# Changing a nanobody against a Cucurbita cysteine proteinase inhibitor

The target is cysteine proteinase inhibitor 5-like, from Cucurbita: MKSYSTSLFLVLLLPILAIAQNENQVGSWKPIANVNDPQIQEIGKFAVKENNLESKNSLVYKRVVSGESQVVSGINYRLVIEVKDGSSDAQYQAVVLEKKWEHSKQLVSFTRLT

The starting binder is a nanobody (VHH): AVQLQASGGGFVQPGGSLRLSCAASGFTFSDFAMGWFRQAPGKEREFVSAIRTNGTRTYYADSVKGRFTISRDNSKNTVYLQMNSLRAEDTATYYCAAVRFFNRNSGVYQYWGQGTQVTVSS

The two are predicted to dock like this:
């Protein structure tokens, strides 16, 4: 069973495993406490901008609805972003890798939610 | 299996031209931005050029602007690099690579070709 509860309790049932698996491995996903933080908003805006450039879309960023972060070689942000898509609102999940020491961001994925 | 097959390299005199091709299979080519990178012996791999999925946005390293032109043909699953006014310092192995969203950093590219050698000498 691969539910959200299972993922969260894999972190709980494997707190040693998720944390102690290795510093060189991908960390667990952790909720972002304040998605209104300007740094998080900028990640969301970057994701929409990059998707528009790549797909020739005209999505208009509205806000970050929720998100998680994950320590990797940098930080992965997995955000639920609300956008305007023509006359309708839509939500997308985006993954952005940020490496602050390189001042770089990379859009990794951008997927429509219902 | 994913495959990127780079070709078109060779020996050329300074000032000459070559056209590189990179044929893709095993993935949906039109969903990927494509990049060209190069590496000379003893040097780090460096960004050369990239093209977004729709082909309307292109990017170039400063050292090749005005001399190199990237293009793609999504109907043939192929990306090209036209290299004009070649210089000795362009001598390198040229690699094509694929990534979902454009970036200049080679470390984020998901698929890599085996490369094709370009040698510019008198």
């Amino acid at each position: 069973m691969k539910s959200y509860s299972t993922s969260l309790f894999l972190v709980l049932l494997l707190p040693i495993l998720a944390i102690a698996q290795n510093e060189n491995q991908v960390g667990s996903w952790k909720p972002i406490a304040n998605v209104n933080d300007p740094q998080i908003q900028e990640i969301g805006k970057f994701a929409v901008k990059e998707n528009n450039l790549e797909s020739k879309n005209s999505l208009v960023y509205k806000r970050v609805v929720s998100g998680e972060s994950q320590v990797v070689s940098g930080i992965n942000y997995r955000l639920v972003i609300e956008v305007k898509d023509g006359s309708s609102d839509a939500q997308y999940q985006a993954v952005v890798l940020e490496k602050k020491w390189e001042h770089s961001k990379q859009l990794v994925s951008f997927t429509r939610l219902t | 299996a994913v495959q990127l097959q780079a070709s078109g390299g060779g020996f050329v005199q300074p000032g000459g031209s070559l056209r590189l091709s990179c044929a893709a299979s095993g993935f949906t080519f039109s969903d990927f931005a494509m990049g060209w990178f190069r590496q000379a012996p003893g040097k780090e791999r460096e960004f050369v050029s990239a093209i977004r999925t729709n082909g309307t946005r292109t990017y170039y390293a400063d050292s090749v602007k005005g001399r190199f032109t990237i293009s793609r043909d999504n109907s043939k699953n192929t990306v090209y690099l036209q290299m004009n006014s070649l210089r000795a310092e362009d001598t390198a192995t040229y690699y094509c690579a694929a990534v979902r969203f454009f970036n200049r950093n080679s470390g984020v590219y998901q698929y890599w070709g085996q490369g094709t050698q370009v040698t510019v000498s008198s």

The site spans a helix and the strands beside it. The target's helix supplies the acidic E50 and E54 along with N51, L53 and S55, and K56 follows in a loop. Its strands supply K99 and the partly hydrophobic stretch Q106, L107, V108, S109 and F110. The nanobody meets the helix with its CDR2 loop, while CDR3 reaches both helix and strand.

Residues are numbered sequentially along each chain, so they may differ from standard antibody numbering. All structures and effects on binding here are a prediction model's presumably reasonable guesses, and none has been measured. Each round is built on, and compared with, the best variant so far, called the working design.

## Round 1: N54S

N54S, in CDR2, is predicted to boost binding. The binder's asparagine rests against target K56, and the serine does the same. A smaller polar side chain may fit more easily at the end of the helix, though the contacts show no clear reason for the gain. S54 joins the working design.

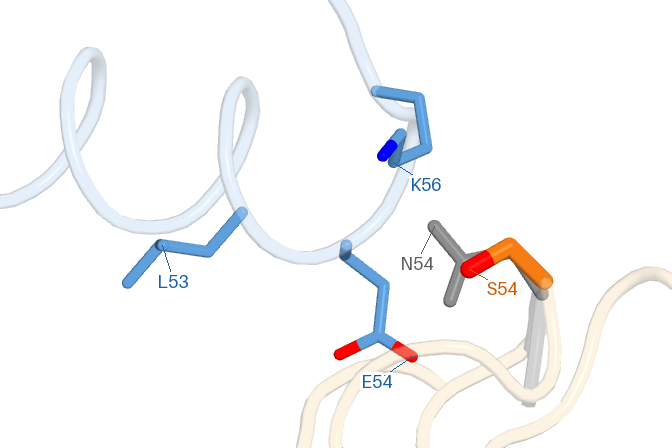
N54S beside target L53, E54 and K56, with the old side chain in gray, the new one in orange and target residues in blue. In every panel, a dashed line is a polar contact in that particular model; the discussion ignores those that don't recur across predictions.

## Round 2: F101Y

With F101Y in CDR3, computed binding goes down. Either ring lies against target E54, L107, V108 and S109, and the backbone keeps its hydrogen bond to target Q106. Tyrosine adds only a hydroxyl, which may be costly to bury in this partly hydrophobic patch without a hydrogen-bond partner. F101 stays.

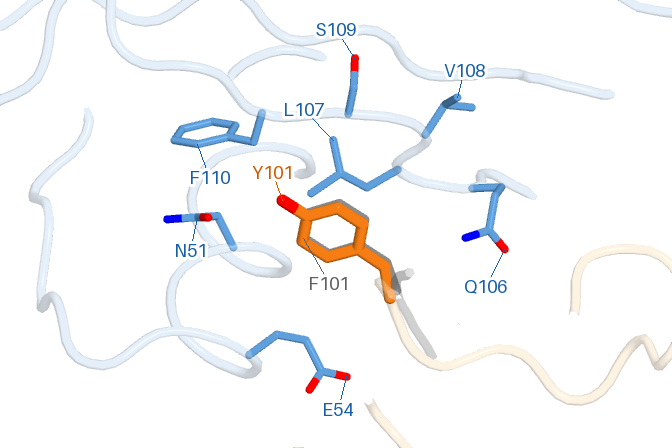
F101Y with target N51, E54 and Q106 through F110.

## Round 3: R57Y and F101I

Pairing R57Y in CDR2 with F101I in CDR3 has a strongly negative predicted effect. In the working design, R57 leans on target L53 and F101 bridges helix and strand. The variant cannot be placed reliably on the target. A branched isoleucine may be a poor substitute for a flat ring, but either change could be responsible, and neither is kept.

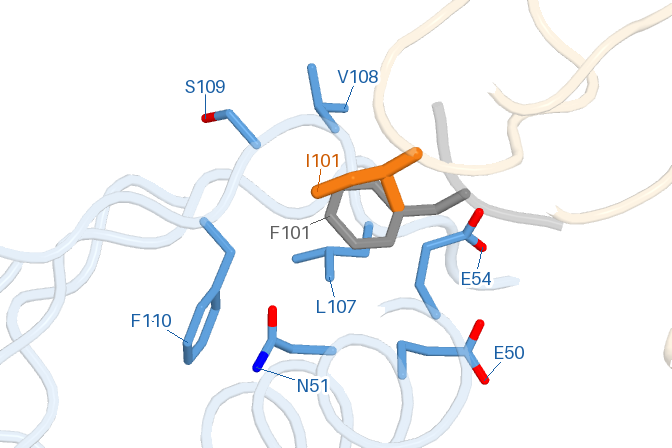
F101I with target E50, N51, E54 and L107 through F110.

## Round 4: S54R

S54R, in CDR2, is predicted to diminish binding. Arginine keeps serine's contact with target K56 and adds a hydrogen bond to the backbone of target S55, while binder T53 gains one to target E54. These additions may be outweighed by the cost of holding a long, positive side chain beside a positive lysine. Serine remains.

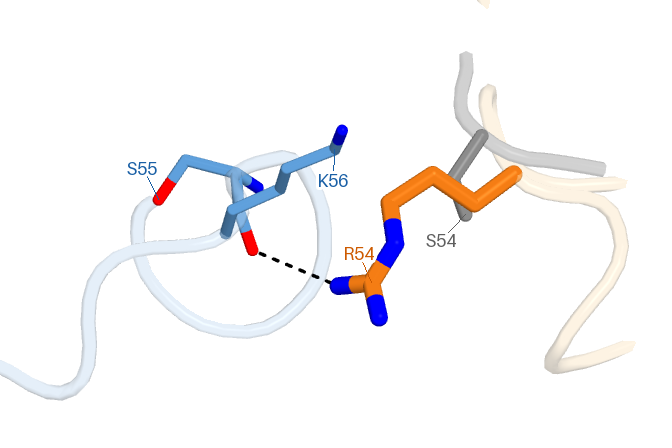
S54R next to target S55 and K56.

## Round 5: R52F

Predicted binding is sharply reduced by R52F. This CDR2 arginine forms salt bridges with target E50 and E54 and lies against target L53 and E54. With phenylalanine, no dependable binding arrangement emerges. A neutral ring cannot pair with the glutamates, so the lost charge is the likely cause. R52 is retained.

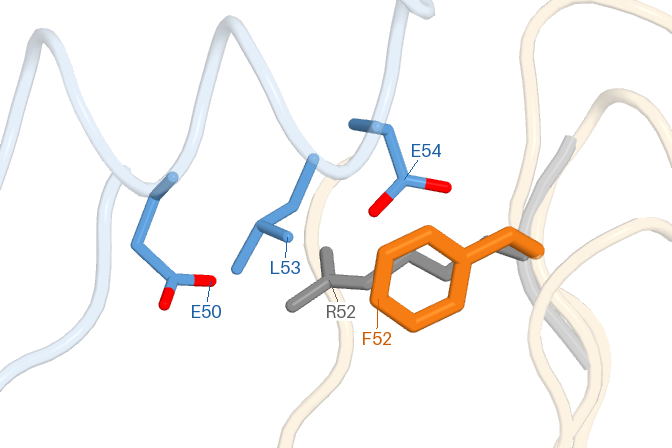
R52F laid onto the earlier design's pose, with target E50, L53 and E54.

## Round 6: N103S

N103S, in CDR3, leaves predicted binding about unchanged. Like asparagine, serine touches target Q106 and hydrogen-bonds to it, but it lacks the bond to the backbone of target K105. Meanwhile, binder F101 picks up contacts with target N51 and F110. The loss and the gains may cancel, and the working design keeps N103.

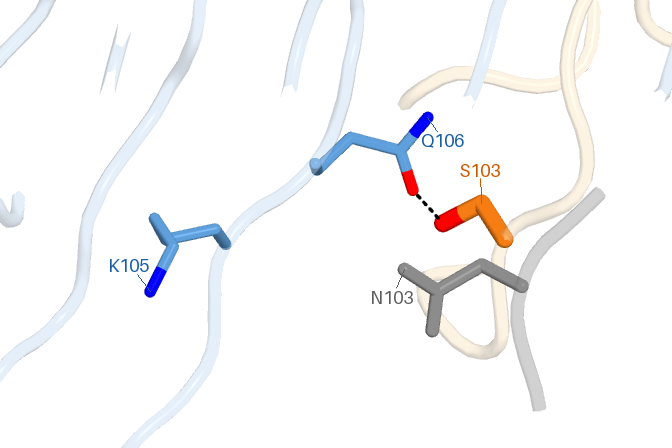
N103S beside target K105 and Q106.

## Round 7: S54R and T56G

Computed binding drops steeply when S54R and T56G are made together in CDR2. Beforehand, binder S54 rests on target K56 and binder T56 only grazes it; afterward, the pose is uncertain. S54R alone is already unfavorable in round 4, and glycine may add to the damage by loosening the loop. Both changes are dropped.

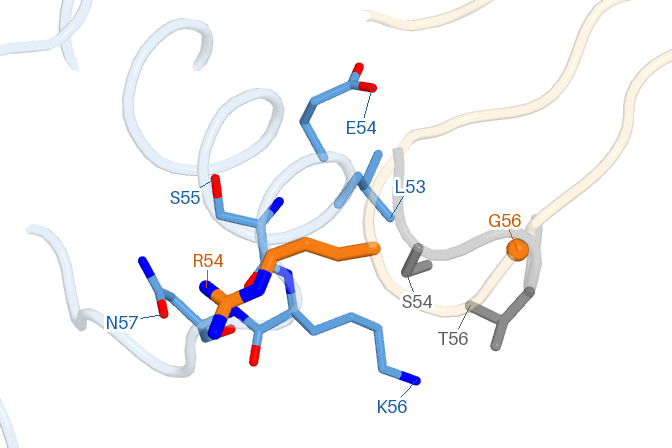
S54R and T56G laid onto the earlier design's pose, with target L53 through N57.

## Round 8: T53A

The predicted effect of T53A, in CDR2, is positive. Alanine gives up threonine's hydrogen bond to the backbone of target E54, but still touches that glutamate and bonds to it through its own backbone. Next door, binder S54 gains a backbone-to-backbone hydrogen bond with target E54. The smaller side chain may let the loop settle more snugly on the helix. A53 is carried forward alongside S54.

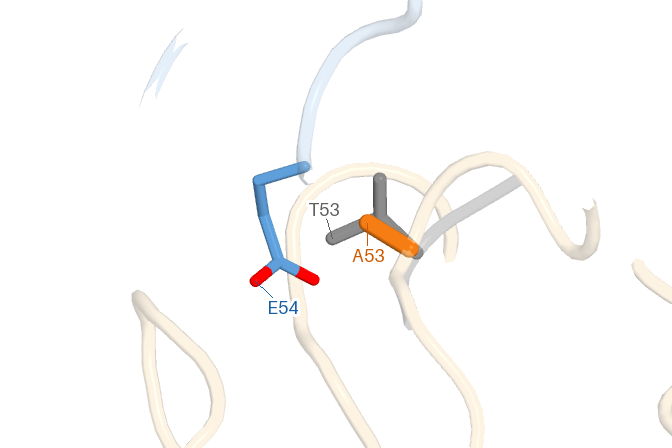
T53A next to target E54.

## Round 9: F101I and F102K

F101I and F102K, neighbors in CDR3, are together predicted to be very harmful. In the working design, F101 now touches target N51, E54 and L107 through F110, and the backbone of F102 bonds to target E54. The variant has no trustworthy pose. Losing the broad packing of F101 is a plausible cause, though the lysine's share cannot be separated. Both phenylalanines stay.

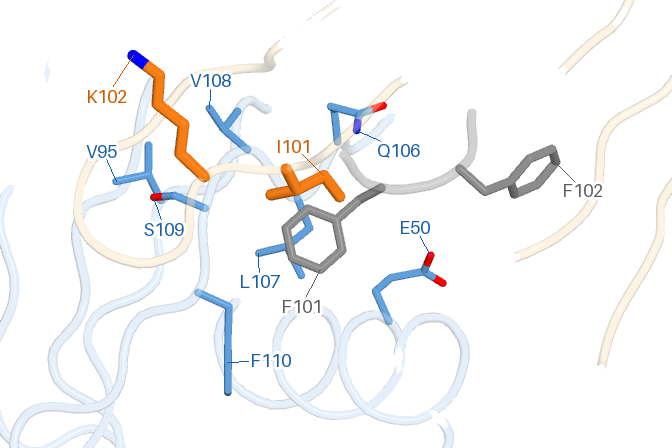
F101I and F102K laid onto the earlier design's pose, with target E50, V95 and Q106 through F110.

## Round 10: N103Q

N103Q, in CDR3, is predicted to diminish binding greatly. Glutamine still touches target Q106 but loses asparagine's hydrogen bond to it, and the backbone of binder F101 loses its bond to Q106 as well. The amide is the same, only one carbon farther out, which suggests that the extra reach upsets the local hydrogen-bond geometry. The change is not kept.

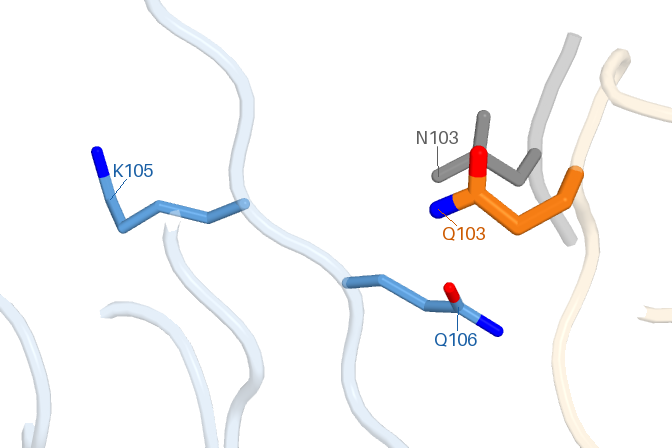
N103Q with target K105 and Q106.

## Round 11: R100Y and F101L

With R100Y and F101L in CDR3, computed binding falls a long way. Binder R100 only brushes target E54, whereas F101 sits across helix and strand. Once both are replaced, the complex is too uncertain to read contacts from. Leucine may cover the patch less well, and removing a positive charge near the acidic helix may also matter. Neither change is adopted.

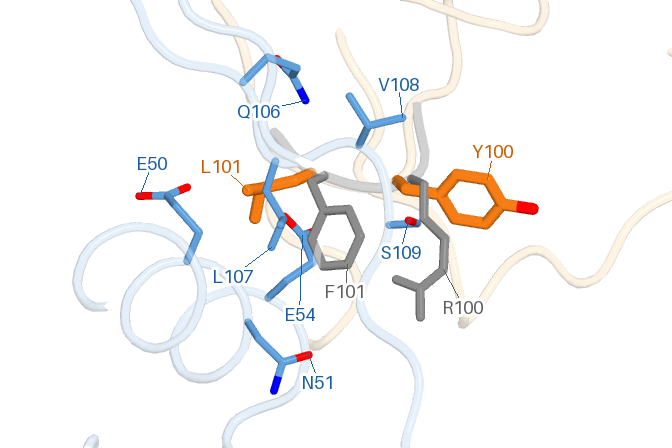
R100Y and F101L laid onto the earlier design's pose, with target E50, N51, E54 and Q106 through S109.

## Round 12: F102W and V108L

The binder changes F102W and V108L, both in CDR3, have a negative predicted effect. Tryptophan keeps the backbone hydrogen bond to target E54, and leucine rests against target Q106 as valine does. Both are bulkier and gain no new partner, but the contacts do not explain the decline or show which change causes it. The working design stays as it is.

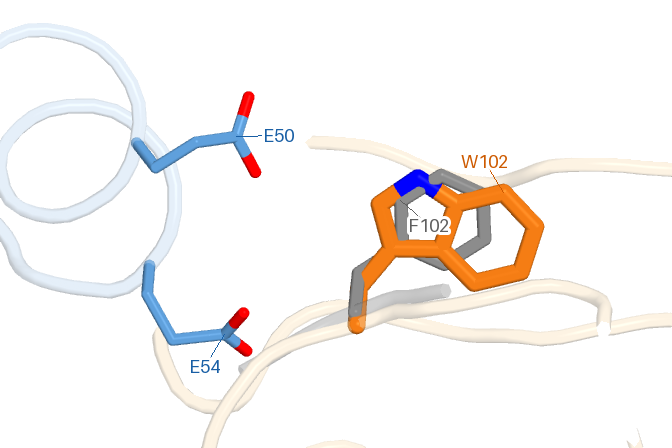
F102W near target E50 and E54.

## Round 13: N105R

N105R, in CDR3, is predicted to be harmless, with no real benefit. The binder's asparagine hardly reaches target E102, while arginine lies against it and forms a salt bridge. A charge pair at the rim of an interface competes with water and restrains a flexible side chain, which may be why this one adds so little. N105 remains.

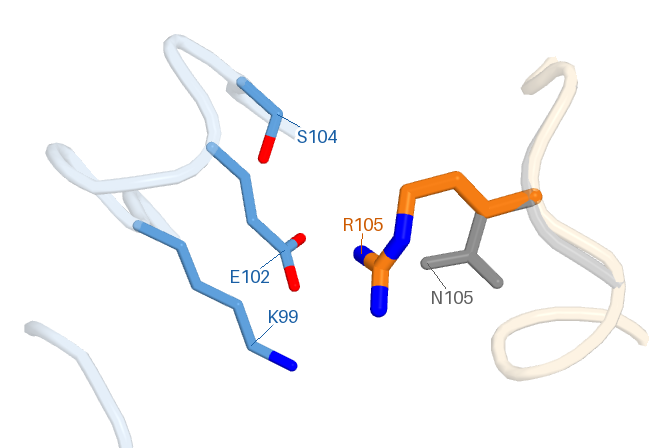
N105R with target K99, E102 and S104, the old binder laid onto the new pose.

## Round 14: N103S and N105D

Predicted binding is improved by N103S and N105D together in CDR3. Serine keeps the hydrogen bond to target Q106 without asparagine's packing, and the backbone of binder F102 gains a bond to Q106 too. Binder position 105 trades a faint contact with target E102 for a faint one with target K99, whose charge complements aspartate.

N103S alone is neutral in round 6, which hints at a role for the aspartate. However, that round precedes T53A, and N105D is not tested by itself, so the credit belongs to the pair. Both enter the working design.

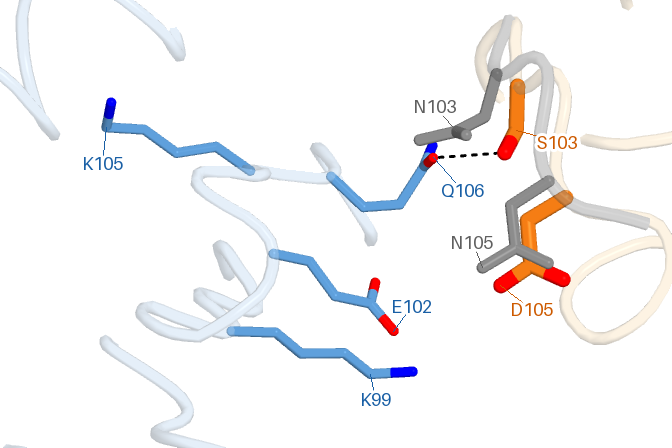
N103S and N105D with target K99, E102, K105 and Q106.

## Round 15: R100N

R100N, in CDR3, has a large negative predicted effect. The arginine makes only glancing contact with target E54, yet the asparagine variant cannot be positioned with confidence. So light a contact does not explain the result. Arginine may support the loop's shape or attract the acidic helix from a distance. R100 is kept.

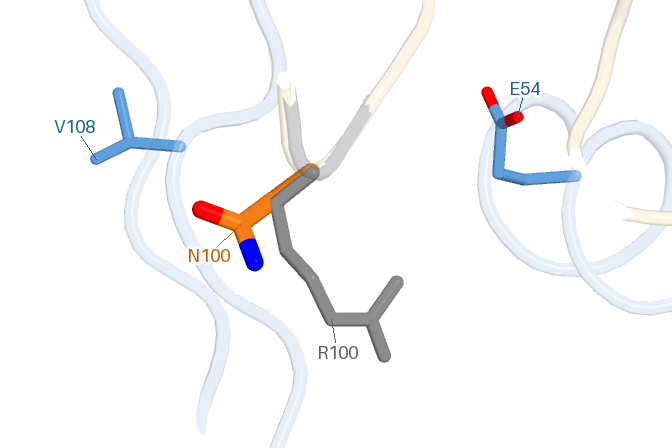
R100N laid onto the earlier design's pose, with target E54 and V108.

## Round 16: A33Y

A33Y, in CDR1, is predicted to be highly harmful. The alanine is just within reach of target E54, and tyrosine leaves no reliable pose. A large ring here could crowd that glutamate or the binder loops around it, since a residue with little contact does not necessarily have room to grow. A33 stays.

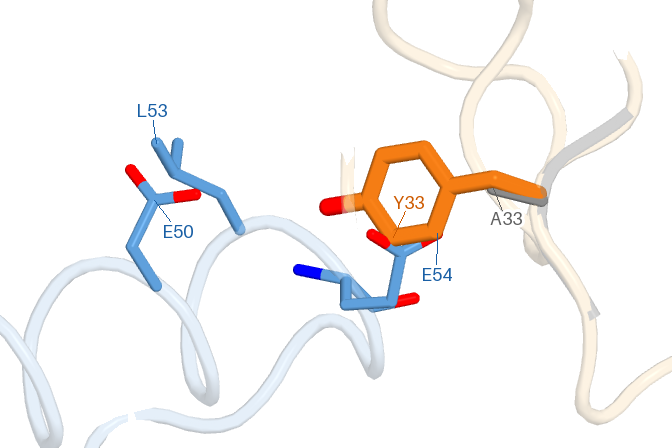
A33Y laid onto the earlier design's pose, with target E50, L53 and E54.

## Round 17: F101I and S103R

Computed binding goes far down with F101I and S103R in CDR3. These replace the ring that spans the target's helix and strand and the serine that bonds to target Q106, and the resulting pose is doubtful. Lost packing and crowding near Q106 are both plausible, but their effects cannot be told apart. Both changes are set aside.

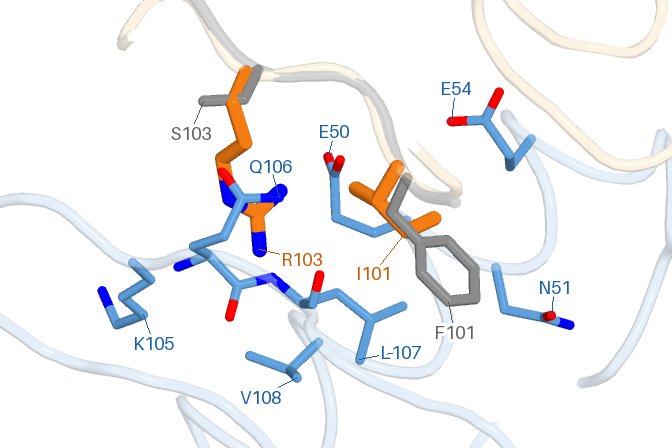
F101I and S103R laid onto the earlier design's pose, with target E50, N51, E54 and K105 through V108.

## Round 18: S54E and F101T

Combining S54E in CDR2 with F101T in CDR3 greatly reduces predicted binding. In the working design, S54 hydrogen-bonds to the backbones of target L53 and E54, and F101 covers the patch around target L107 and V108. No credible arrangement is found for the variant. Threonine offers much less hydrophobic surface, and glutamate brings negative charge toward an acidic helix, so either could contribute. Neither is carried forward.

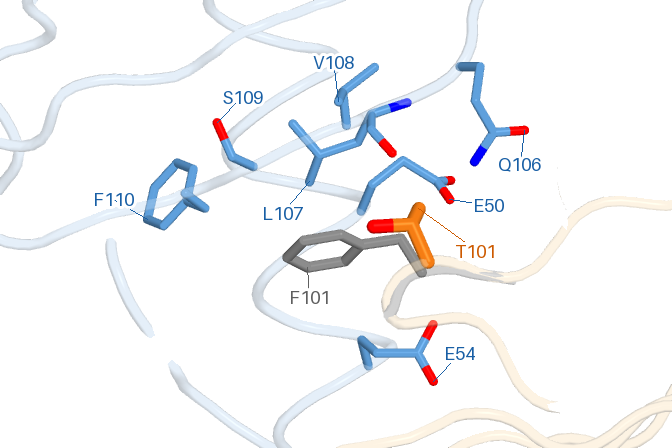
F101T laid onto the earlier design's pose, with target E50, E54 and Q106 through F110.

## The final design: T53A, N54S, N103S and N105D

The best design overall is the one from round 14: AVQLQASGGGFVQPGGSLRLSCAASGFTFSDFAMGWFRQAPGKEREFVSAIRASGTRTYYADSVKGRFTISRDNSKNTVYLQMNSLRAEDTATYYCAAVRFFSRDSGVYQYWGQGTQVTVSS

Its predicted binding is far better than that of the start, and its interface is modelled with confidence.

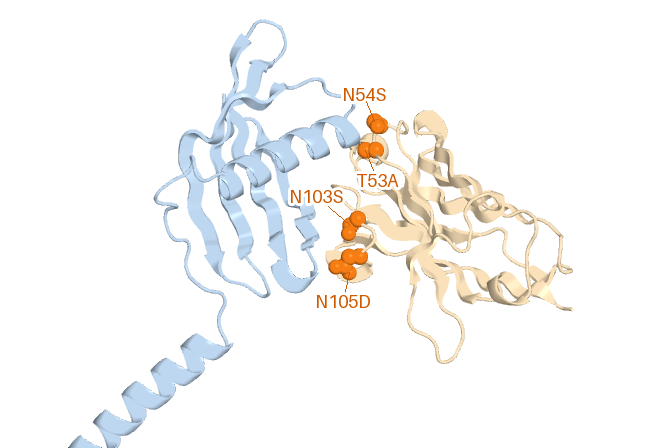
The whole final complex, with the target in pale blue, the binder in pale orange and the side chains that differ from the start as orange spheres.

## What this target wants from a binder

The predictions favor an interface carried by binder R52 and F101. Position 52 calls for a positive side chain that reaches target E50 and E54. Position 101 suits a plain aromatic ring lying between the helix and target L107 through F110. Tyrosine fares worse there, and every variant with a non-aromatic replacement fares far worse, though each also carries a second change.

Around these anchors, the predictions favor small residues and hydrogen bonds to target E54 and Q106, many of them from the binder's backbone. In the binder, that means alanine at 53, serine at 54 and a short polar side chain at 103, with the best result coming from serine there together with aspartate at 105. They also favor keeping binder A33 and R100, despite their slight contacts.

The changes to avoid, by these predictions, are removing the binder's arginine at 52 or 100, placing arginine at 54 beside target K56, lengthening the side chain at binder position 103, and adding bulk at binder position 33 or at 102 and 108 together.